Client: The site on the putative tautomerase YrdN sets acidic, basic and small nonpolar side chains along a helix, beside loops bearing prolines and a histidine. How does an antibody Fv meet such mixed chemistry?

Target: MPLLRFDLVEGRSDESLAALLDAAHAAMLDAFHVPADDRYQIVNEHPASRMVIKDTGLGIARTANVVVVQVTTRPRPQAQKVDFYARLARYLHERCGVDPADLMVSCVENTDEDWSFGHGRAQFLTGEL

Starting design: VH: QVQLQESGPGLVKPSETLSLTCTVSGFSLSKYYWHWVRQAPGKGLEWLGVILSLTLTLYNTPFTSRLTISVDTSKNQFSLKLSSVTAADTAVYYCARSQNDGIDHWGQGTLVTVSS VL: EIVLTQSPDFQSVTPKEKVTITCRASQSVRNELHWYQQKPDQSPKLLIKHASTLQSGIPSRFSGSGSGTDFTLTINSLEAEDAATYYCQQTWKTPLTFGQGTKLEIK

Backbone model:
Amino acid sequence: MPLLRFDLVEGRSDESLAALLDAAHAAMLDAFHVPADDRYQIVNEHPASRMVIKDTGLGIARTANVVVVQVTTRPRPQAQKVDFYARLARYLHERCGVDPADLMVSCVENTDEDWSFGHGRAQFLTGEL
Amino acid sequence: QVQLQESGPGLVKPSETLSLTCTVSGFSLSKYYWHWVRQAPGKGLEWLGVILSLTLTLYNTPFTSRLTISVDTSKNQFSLKLSSVTAADTAVYYCARSQNDGIDHWGQGTLVTVSS
Amino acid sequence: EIVLTQSPDFQSVTPKEKVTITCRASQSVRNELHWYQQKPDQSPKLLIKHASTLQSGIPSRFSGSGSGTDFTLTINSLEAEDAATYYCQQTWKTPLTFGQGTKLEIK
């Protein structure tokens, strides 16, 4: 059920975007252990001037290949989230050539009551999920 | 079946390094989380650390300066090194496996005694 | 660090009675609380995962309940083979921690 939003600088080909989304999905499956069909991904592309991604003094150099990922998910143990950050960096590097210095991830925790998958229903509250 | 087996010296001198290896049979290390847990004689269980994703480790706070957990994928093994040991490190050491659901597989445990 | 405090430390029990062991966490661990049984000279064995889910192969007389900070392991008709030490463990936040243990003996 995790929802992944990707904010990217524009310019990647459709093939590169598909590979990025596939690698991110694999990392999420391996870290969060959800069903393979739990795939919710949104790509947003921006002119470079509209992405101001600093490093909080950590000495991390970003390039135009920067990838910002926001994950909205119900509560998950710390170890799963830490595992996800590491797997996502590794899979994007190995499969898509994204430097780990270009990856930034933020998780947002919500609960059952914060989801509606359609028809105006809260499927986690109705027992449908 | 997944099997976990600890090996290493049962006696270690104070100030030296305790070194143990866990051999994993029947499954690849990449699918699971791999832990070290110890139990001092007559005492409870103490979590030492875990290796995630083959390279990412998390350690219990008192051990961050002394403990190293590493992997040898070619031998399907993971290892523990604990430096500067004292009598307080005498314990049964377990290697163990988890995924999402607590620790579902445990080695038999090996007693390591720290004595001069 | 999340501290798990079990109660009681020790209990002497009669076969076929109901036994209740509690585990209190110093902060919420959601449902990331697991129960283990350890018999003398043996490795721990997982009984209950995620507060209330029975591990495969564990007898149905074992059950778990609770969430957040207060958890209970129940044995609903104690058998002689249940003499062991029982531990709770949380996996919500590192360092992963165990309770101090509860030893059950048969009268």
């Amino acid at each position: 059920m995790p929802l992944l939003r990707f904010d990217l600088v524009e310019g990647r080909s459709d093939e590169s975007l598909a590979a990025l989304l596939d690698a991110a999905h694999a990392a999420m499956l391996d870290a969060f252990h959800v069903p393979a069909d739990d795939r919710y991904q949104i790509v947003n592309e921006h002119p470079a001037s509209r992405m101001v991604i600093k490093d909080t003094g950590l000495g991390i150099a970003r390039t135009a290949n920067v990838v910002v990922v926001q994950v909205t998910t119900r509560p998950r143990p710390q170890a799963q989230k830490v595992d996800f950050y590491a797997r996502l960096a590794r899979y994007l590097h190995e499969r898509c050539g994204v430097d780990p210095a270009d990856l930034m991830v933020s998780c947002v925790e919500n609960t059952d009551e914060d989801w509606s998958f359609g028809h105006g229903r809260a499927q986690f509250l109705t027992g449908e999920l | 079946q997944v099997q976990l087996q600890e090996s290493g010296p049962g006696l270690v001198k104070p100030s030296e390094t305790l070194s143990l290896t866990c051999t994993v049979s029947g499954f690849s290390l990449s699918k699971y989380y791999w832990h070290w847990v110890r139990q001092a004689p007559g005492k409870g269980l103490e979590w030492l650390g875990v290796i995630l994703s083959l390279t990412l480790t998390l350690y219990n706070t008192p051990f961050t300066s002394r403990l190293t957990i590493s992997v040898d994928t070619s031998k399907n093994q993971f290892s523990l090194k604990l430096s500067s040991v004292t009598a307080a490190d005498t314990a049964v050491y377990y290697c163990a496996r988890s995924q999402n659901d607590g620790i579902d597989h445990w080695g038999q445990g090996t007693l390591v005694t720290v004595s001069s | 660090e999340i501290v798990l405090t079990q109660s009681p430390d020790f209990q002497s029990v009669t076969p076929k009675e109901k036994v209740t062991i509690t585990c209190r966490a110093s902060q919420s661990v959601r449902n990331e609380l697991h129960w283990y049984q350890q018999k003398p000279d043996q490795s721990p064995k997982l009984l209950i995962k995620h507060a209330s889910t029975l591990q495969s192969g564990i007898p149905s007389r074992f059950s778990g309940s609770g969430s957040g900070t207060d958890f209970t392991l129940t044995i609903n008709s104690l058998e002689a083979e249940d003499a062991a030490t029982y531990y709770c463990q949380q996996t919500w936040k590192t360092p992963l921690t165990f309770g101090q243990g509860t030893k059950l003996e048969i009268k």

Consultant: We can compare variants against the working design, the best so far. Every structure and effect on binding here is computed, not measured. Numbering is sequential along each chain; binder residues are marked VH or VL, and the rest are YrdN's.

Client: Does a variant with glutamine in place of VH Ser30 and valine in place of VL Trp92 gain or lose affinity?

Consultant: It is predicted to lose a great deal. VL Trp92 rests against Pro75, Arg76 and Pro77, while VH Ser30 only grazes Arg87. The variant has no reliable pose, so blaming the missing ring is an inference.

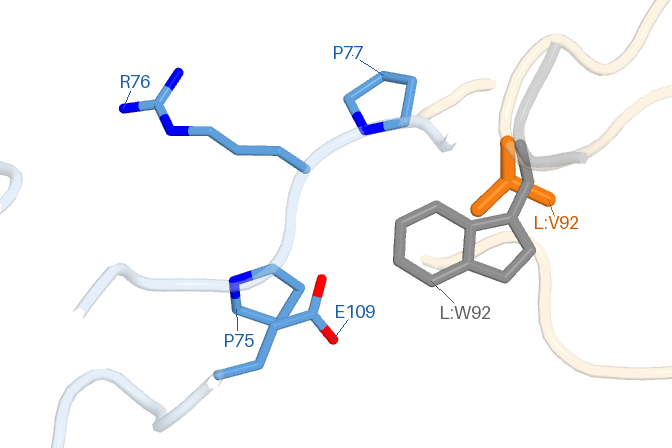
Valine (orange) in place of VL Trp92 (gray), with target Pro75, Arg76 and Pro77 (blue). Dashes in these pictures mark polar contacts in a single prediction; the discussion ignores those that don't recur across predictions.

Client: Does glycine in place of VH Ser53 improve binding, or is it a liability?

Consultant: Neither; it is predicted to be about neutral, so serine stays. Hydrogen bonds to Asp83 and Arg87 give way to a backbone bond to Arg90, which may compensate.

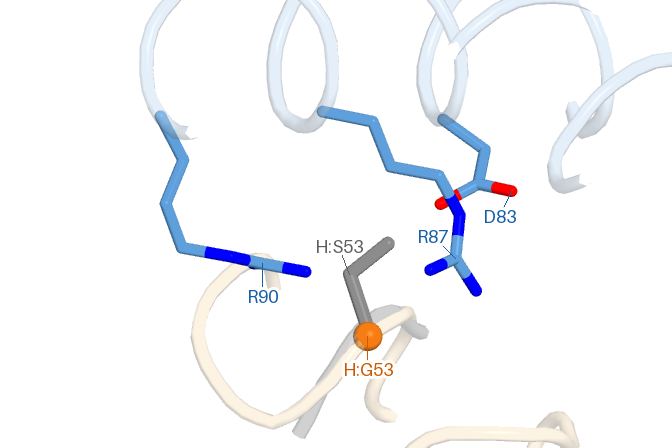
Glycine in place of VH Ser53, with target Asp83, Arg87 and Arg90.

Client: With glycine in place of VH Leu52 and serine in place of VH Leu56, which way would binding move?

Consultant: Sharply downward, by prediction. The leucines lie against Asp83 and Val82, respectively. Shrinking both probably removes useful packing, though the variant cannot be placed with confidence.

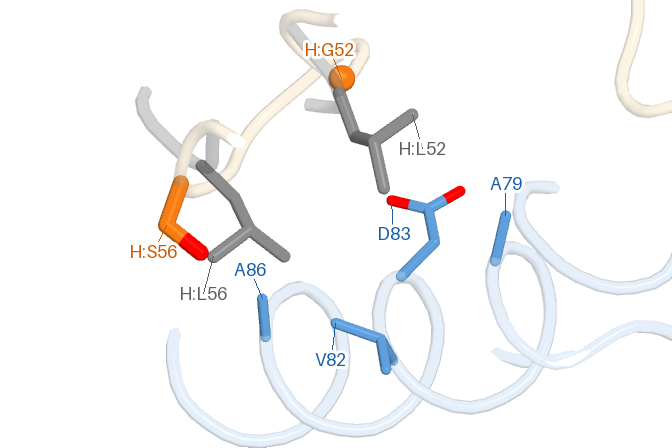
Glycine and serine in place of VH Leu52 and Leu56, laid onto the earlier pose, with target Val82 and Asp83.

Client: Is binding worse or better with tyrosine in place of VH Gln99 and valine in place of VL Thr94?

Consultant: Better, in the model, and both carry forward. Tyrosine keeps the His33 contact, hydrogen bonding through backbone. Valine retains the backbone bond to Gln78 and trades threonine's other hydrogen bond for packing. Elsewhere, VH Asn100 gains a bond to His33 and VH Ser53 loses one to Arg87. Neither substitution can take sole credit.

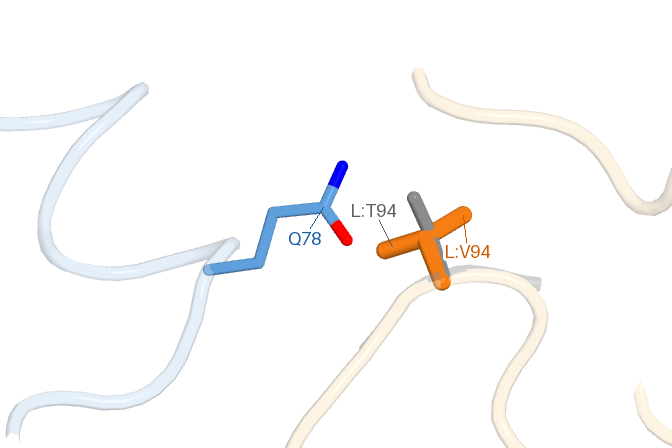
Valine in place of VL Thr94, with target Gln78.

Client: Would tryptophan in place of VH Tyr33 raise or lower binding?

Consultant: It is expected to raise it, and joins the working design. Tyrosine touches and hydrogen bonds to Asp83; the broader indole spans Ala79, Gln80 and Asp83. That coverage, with new contacts from VH Leu56 and VH Asn100, seems to outweigh a lost salt bridge between VL Arg30 and Glu109.

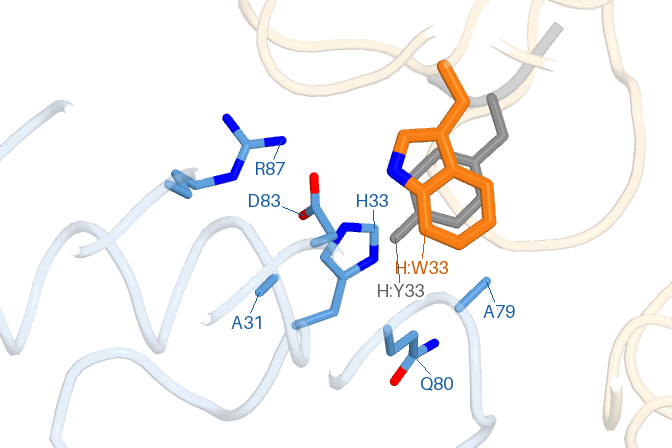
Tryptophan in place of VH Tyr33, with target Ala79, Gln80 and Asp83.

Client: Is affinity gained or lost with lysine in place of VL Arg30 and alanine in place of VL Val94?

Consultant: Predicted affinity falls. Lysine meets Pro75 as arginine does. Alanine keeps the backbone bond to Gln78 but no longer packs against it, which is the likelier cost.

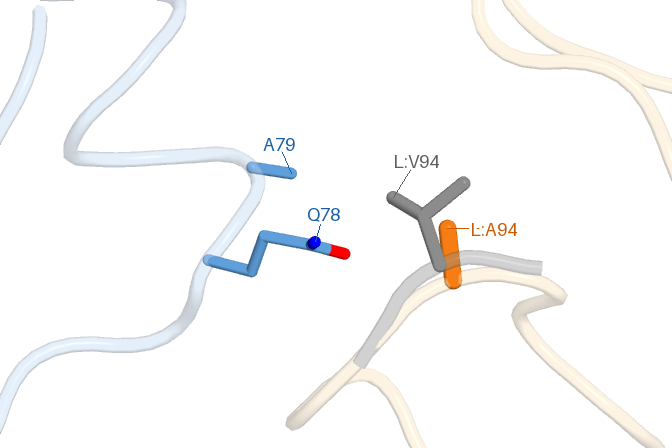
Alanine in place of VL Val94, with target Gln78 and Ala79.

Client: Are serine in place of VH Trp33 and threonine in place of VH Asn100 an improvement or a liability?

Consultant: A severe predicted liability. They remove the indole on the helix and an asparagine that hydrogen bonds to Ala31's backbone and touches His33 and Gln80. No trustworthy pose shows what the replacements do.

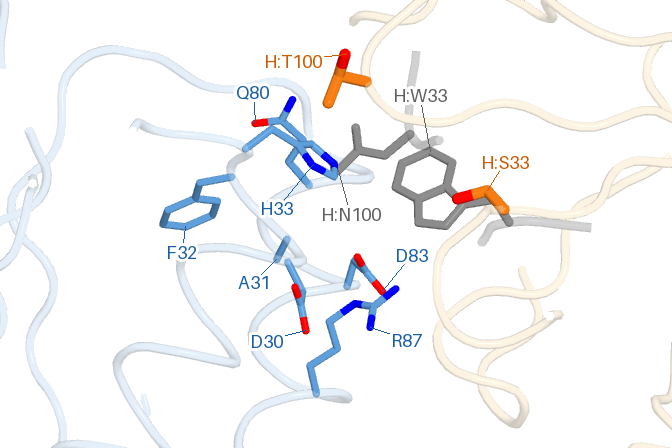
Serine and threonine in place of VH Trp33 and Asn100, with target His33, Gln80 and Asp83.

Client: Suppose the working design acquires leucine in place of VH Asn100 and asparagine in place of VL Trp92. Where does binding go?

Consultant: Far downward, as modelled. Leucine touches Ala31, His33 and Gln80 without the former hydrogen bonds. The new asparagine preserves the backbone bond with Gln78 but gives up the packing on Pro75 through Pro77. Prolines pair well with aromatic faces, so that loss plausibly contributes.

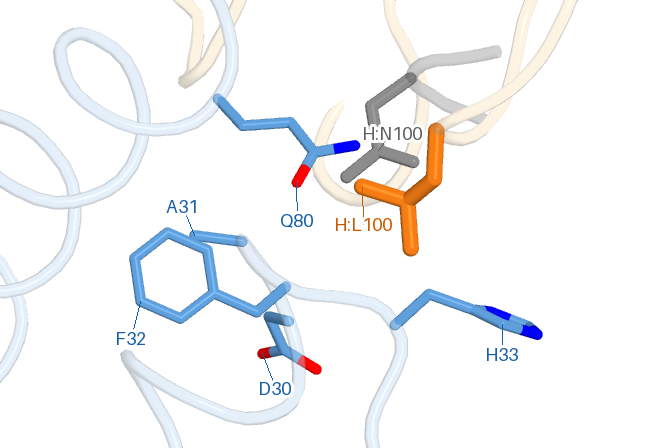
Leucine in place of VH Asn100, with target Ala31, His33 and Gln80.

Client: Does binding get worse or better with aspartate in place of VH Ser53 and glutamate in place of VH Asn100?

Consultant: Better, by prediction, and both are kept. Serine by now touches only Ala86; aspartate adds packing and salt bridges with Arg87 and Arg90. Glutamate retains just the His33 contact, while VH Asp101 picks up a hydrogen bond to Gln80. Charge pairing is a likely explanation, though the substitutions arrive together.

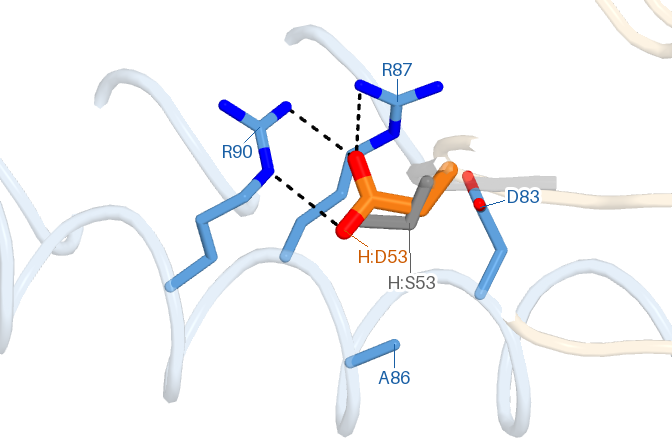
Aspartate in place of VH Ser53, with target Ala86, Arg87 and Arg90.

Client: Would tyrosine in place of VH Asp53 and glutamine in place of VL Lys93 raise or lower binding?

Consultant: They are expected to lower it greatly. Tyrosine reaches Tyr91 and hydrogen bonds to Arg90, but forfeits both salt bridges. Glutamine, like lysine, hardly meets Gln78. Extra bulk appears a poor exchange for charge.

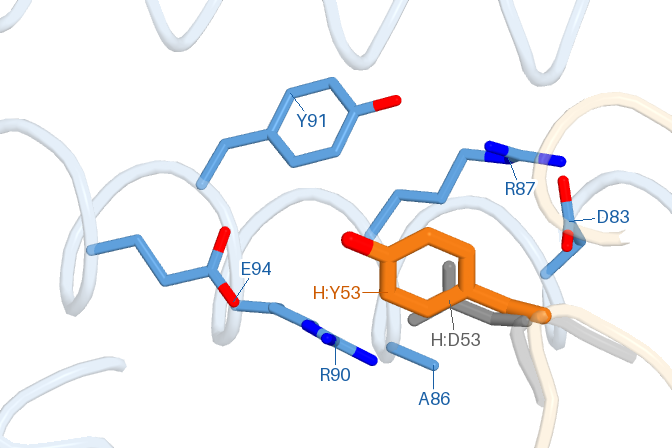
Tyrosine in place of VH Asp53, with target Arg87, Arg90 and Tyr91.

Client: Does a variant with leucine in place of VH Asp53 and arginine in place of VL Lys93 gain or lose affinity?

Consultant: It loses computed affinity. Arginine settles against Gln78, and leucine still contacts the helix, but the salt bridges disappear, as does VH Ser30's backbone bond to Arg87. This again suggests the carboxylate matters.

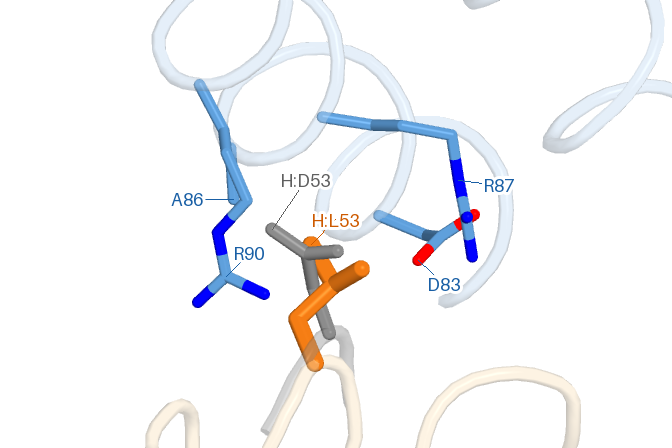
Leucine in place of VH Asp53, with target Ala86, Arg87 and Arg90.

Client: Does glutamine in place of VH Trp33 help or hurt?

Consultant: It hurts predicted binding. Glutamine only brushes Asp83 and Arg87, where tryptophan covers Ala79, Gln80 and Asp83, and VH Leu58 loses touch with Ala79. This lone substitution supports the value of the broad ring.

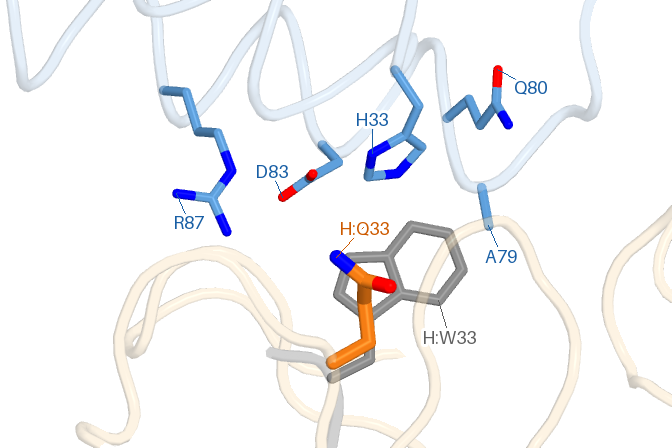
Glutamine in place of VH Trp33, with target Ala79, Gln80 and Asp83.

Client: With glutamate in place of both VH Trp33 and VH Asp53, which way would binding move?

Consultant: Steeply downward, in the model. VH Glu33 scarcely reaches the target's His33 and loses the ring's packing. VH Glu53 keeps both salt bridges but brings its negative charge near Asp83. VH Ser30's backbone bond goes too, although VL Arg30 regains Glu109. Lost packing and repulsion may both contribute.

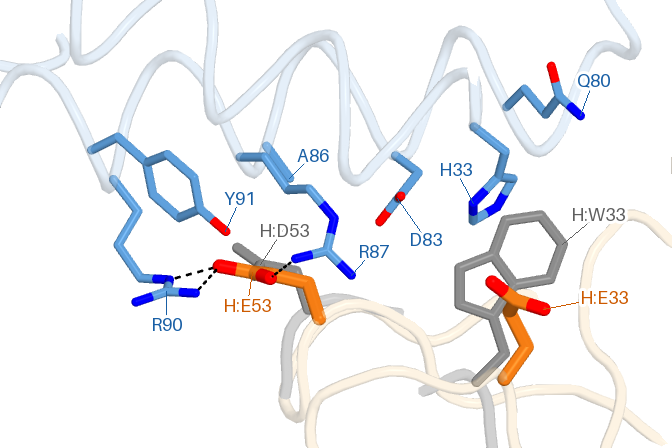
Glutamate in place of VH Trp33 and VH Asp53, with target Asp83, Arg87 and Arg90.

Client: Is binding worse or better with valine in place of both VH Leu56 and VL Thr91?

Consultant: Predicted binding is better, and both carry forward. VH Val56 merely skims Val82 and Ala86, which leucine packs against, and VL position 91 remains marginal to Pro77. VH Asp101 gains packing on Gln80, but the contacts do not clearly explain the improvement.

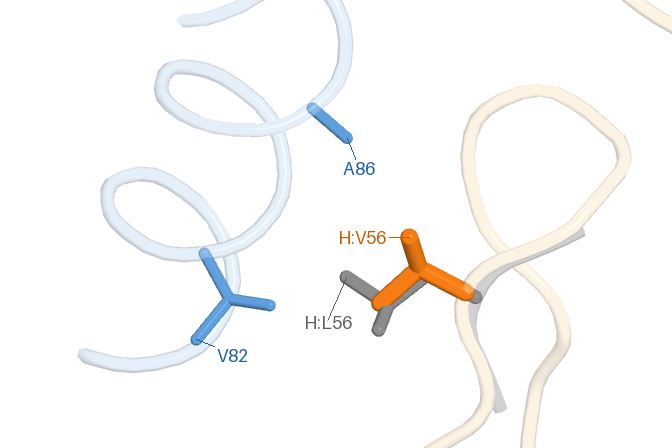
Valine in place of VH Leu56, with target Val82 and Ala86.

Client: Would phenylalanine in place of VH Leu52 and leucine in place of VL Glu32 raise or lower binding?

Consultant: They are expected to lower it substantially. Phenylalanine still meets Val82 and Asp83, leucine still meets Pro77, and VL Arg30 even recovers its salt bridge to Glu109. The contacts leave this loss unexplained.

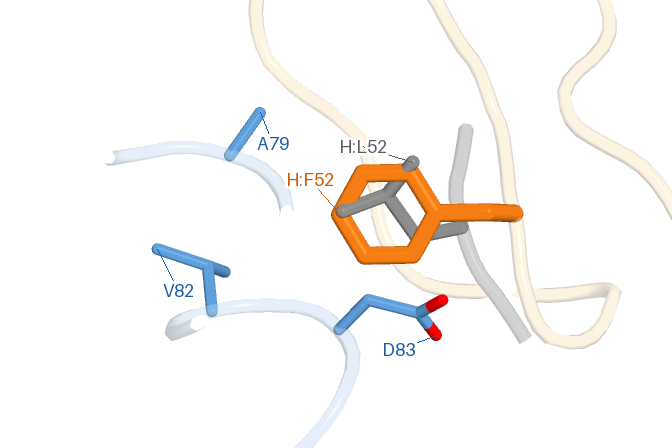
Phenylalanine in place of VH Leu52, with target Ala79, Val82 and Asp83.

Client: Which design comes out best overall?

Consultant: The one carrying VH Trp33, Asp53, Val56, Tyr99 and Glu100, with VL Val91 and Val94. Its predicted binding is far better than the start's, and its interface is modelled with confidence.

Final design: VH: QVQLQESGPGLVKPSETLSLTCTVSGFSLSKYWWHWVRQAPGKGLEWLGVILDLTVTLYNTPFTSRLTISVDTSKNQFSLKLSSVTAADTAVYYCARSYEDGIDHWGQGTLVTVSS VL: EIVLTQSPDFQSVTPKEKVTITCRASQSVRNELHWYQQKPDQSPKLLIKHASTLQSGIPSRFSGSGSGTDFTLTINSLEAEDAATYYCQQVWKVPLTFGQGTKLEIK

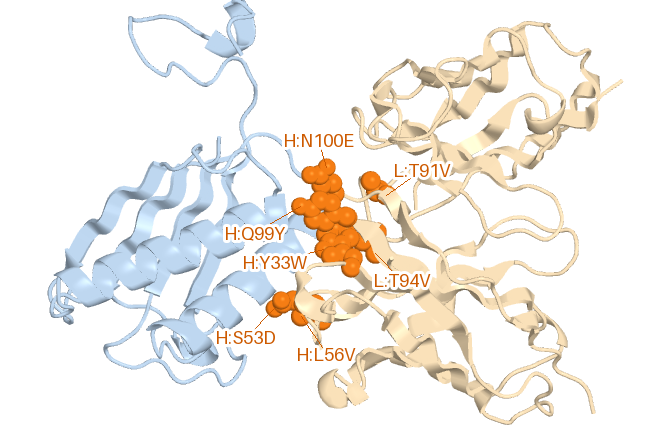
The final complex, with the target pale blue, the binder pale orange and side chains differing from the start as orange spheres.

Client: So what does this target want from a binder?

Consultant: The predictions favor two broad aromatic faces: VH Trp33 over Ala79, Gln80 and Asp83, and VL Trp92 over Pro75 through Pro77, although the latter is only ever changed alongside another residue. They also favor a short acid at VH position 53, paired with Arg87 and Arg90. Around these, VH Leu52 and Leu58 lie against the helix, VL Val94 holds Gln78, VH Tyr99 and Glu100 meet the target's His33, and VH Asp101 hydrogen bonds to Gln80.

They argue against shrinking either tryptophan, removing the acid's charge or extending it toward Asp83, and cutting VH positions 52 and 56 down to glycine and serine together. Added bulk is no general remedy either: the variants with aromatic rings at VH position 52 or 53, each with a second substitution, are predicted to bind far worse.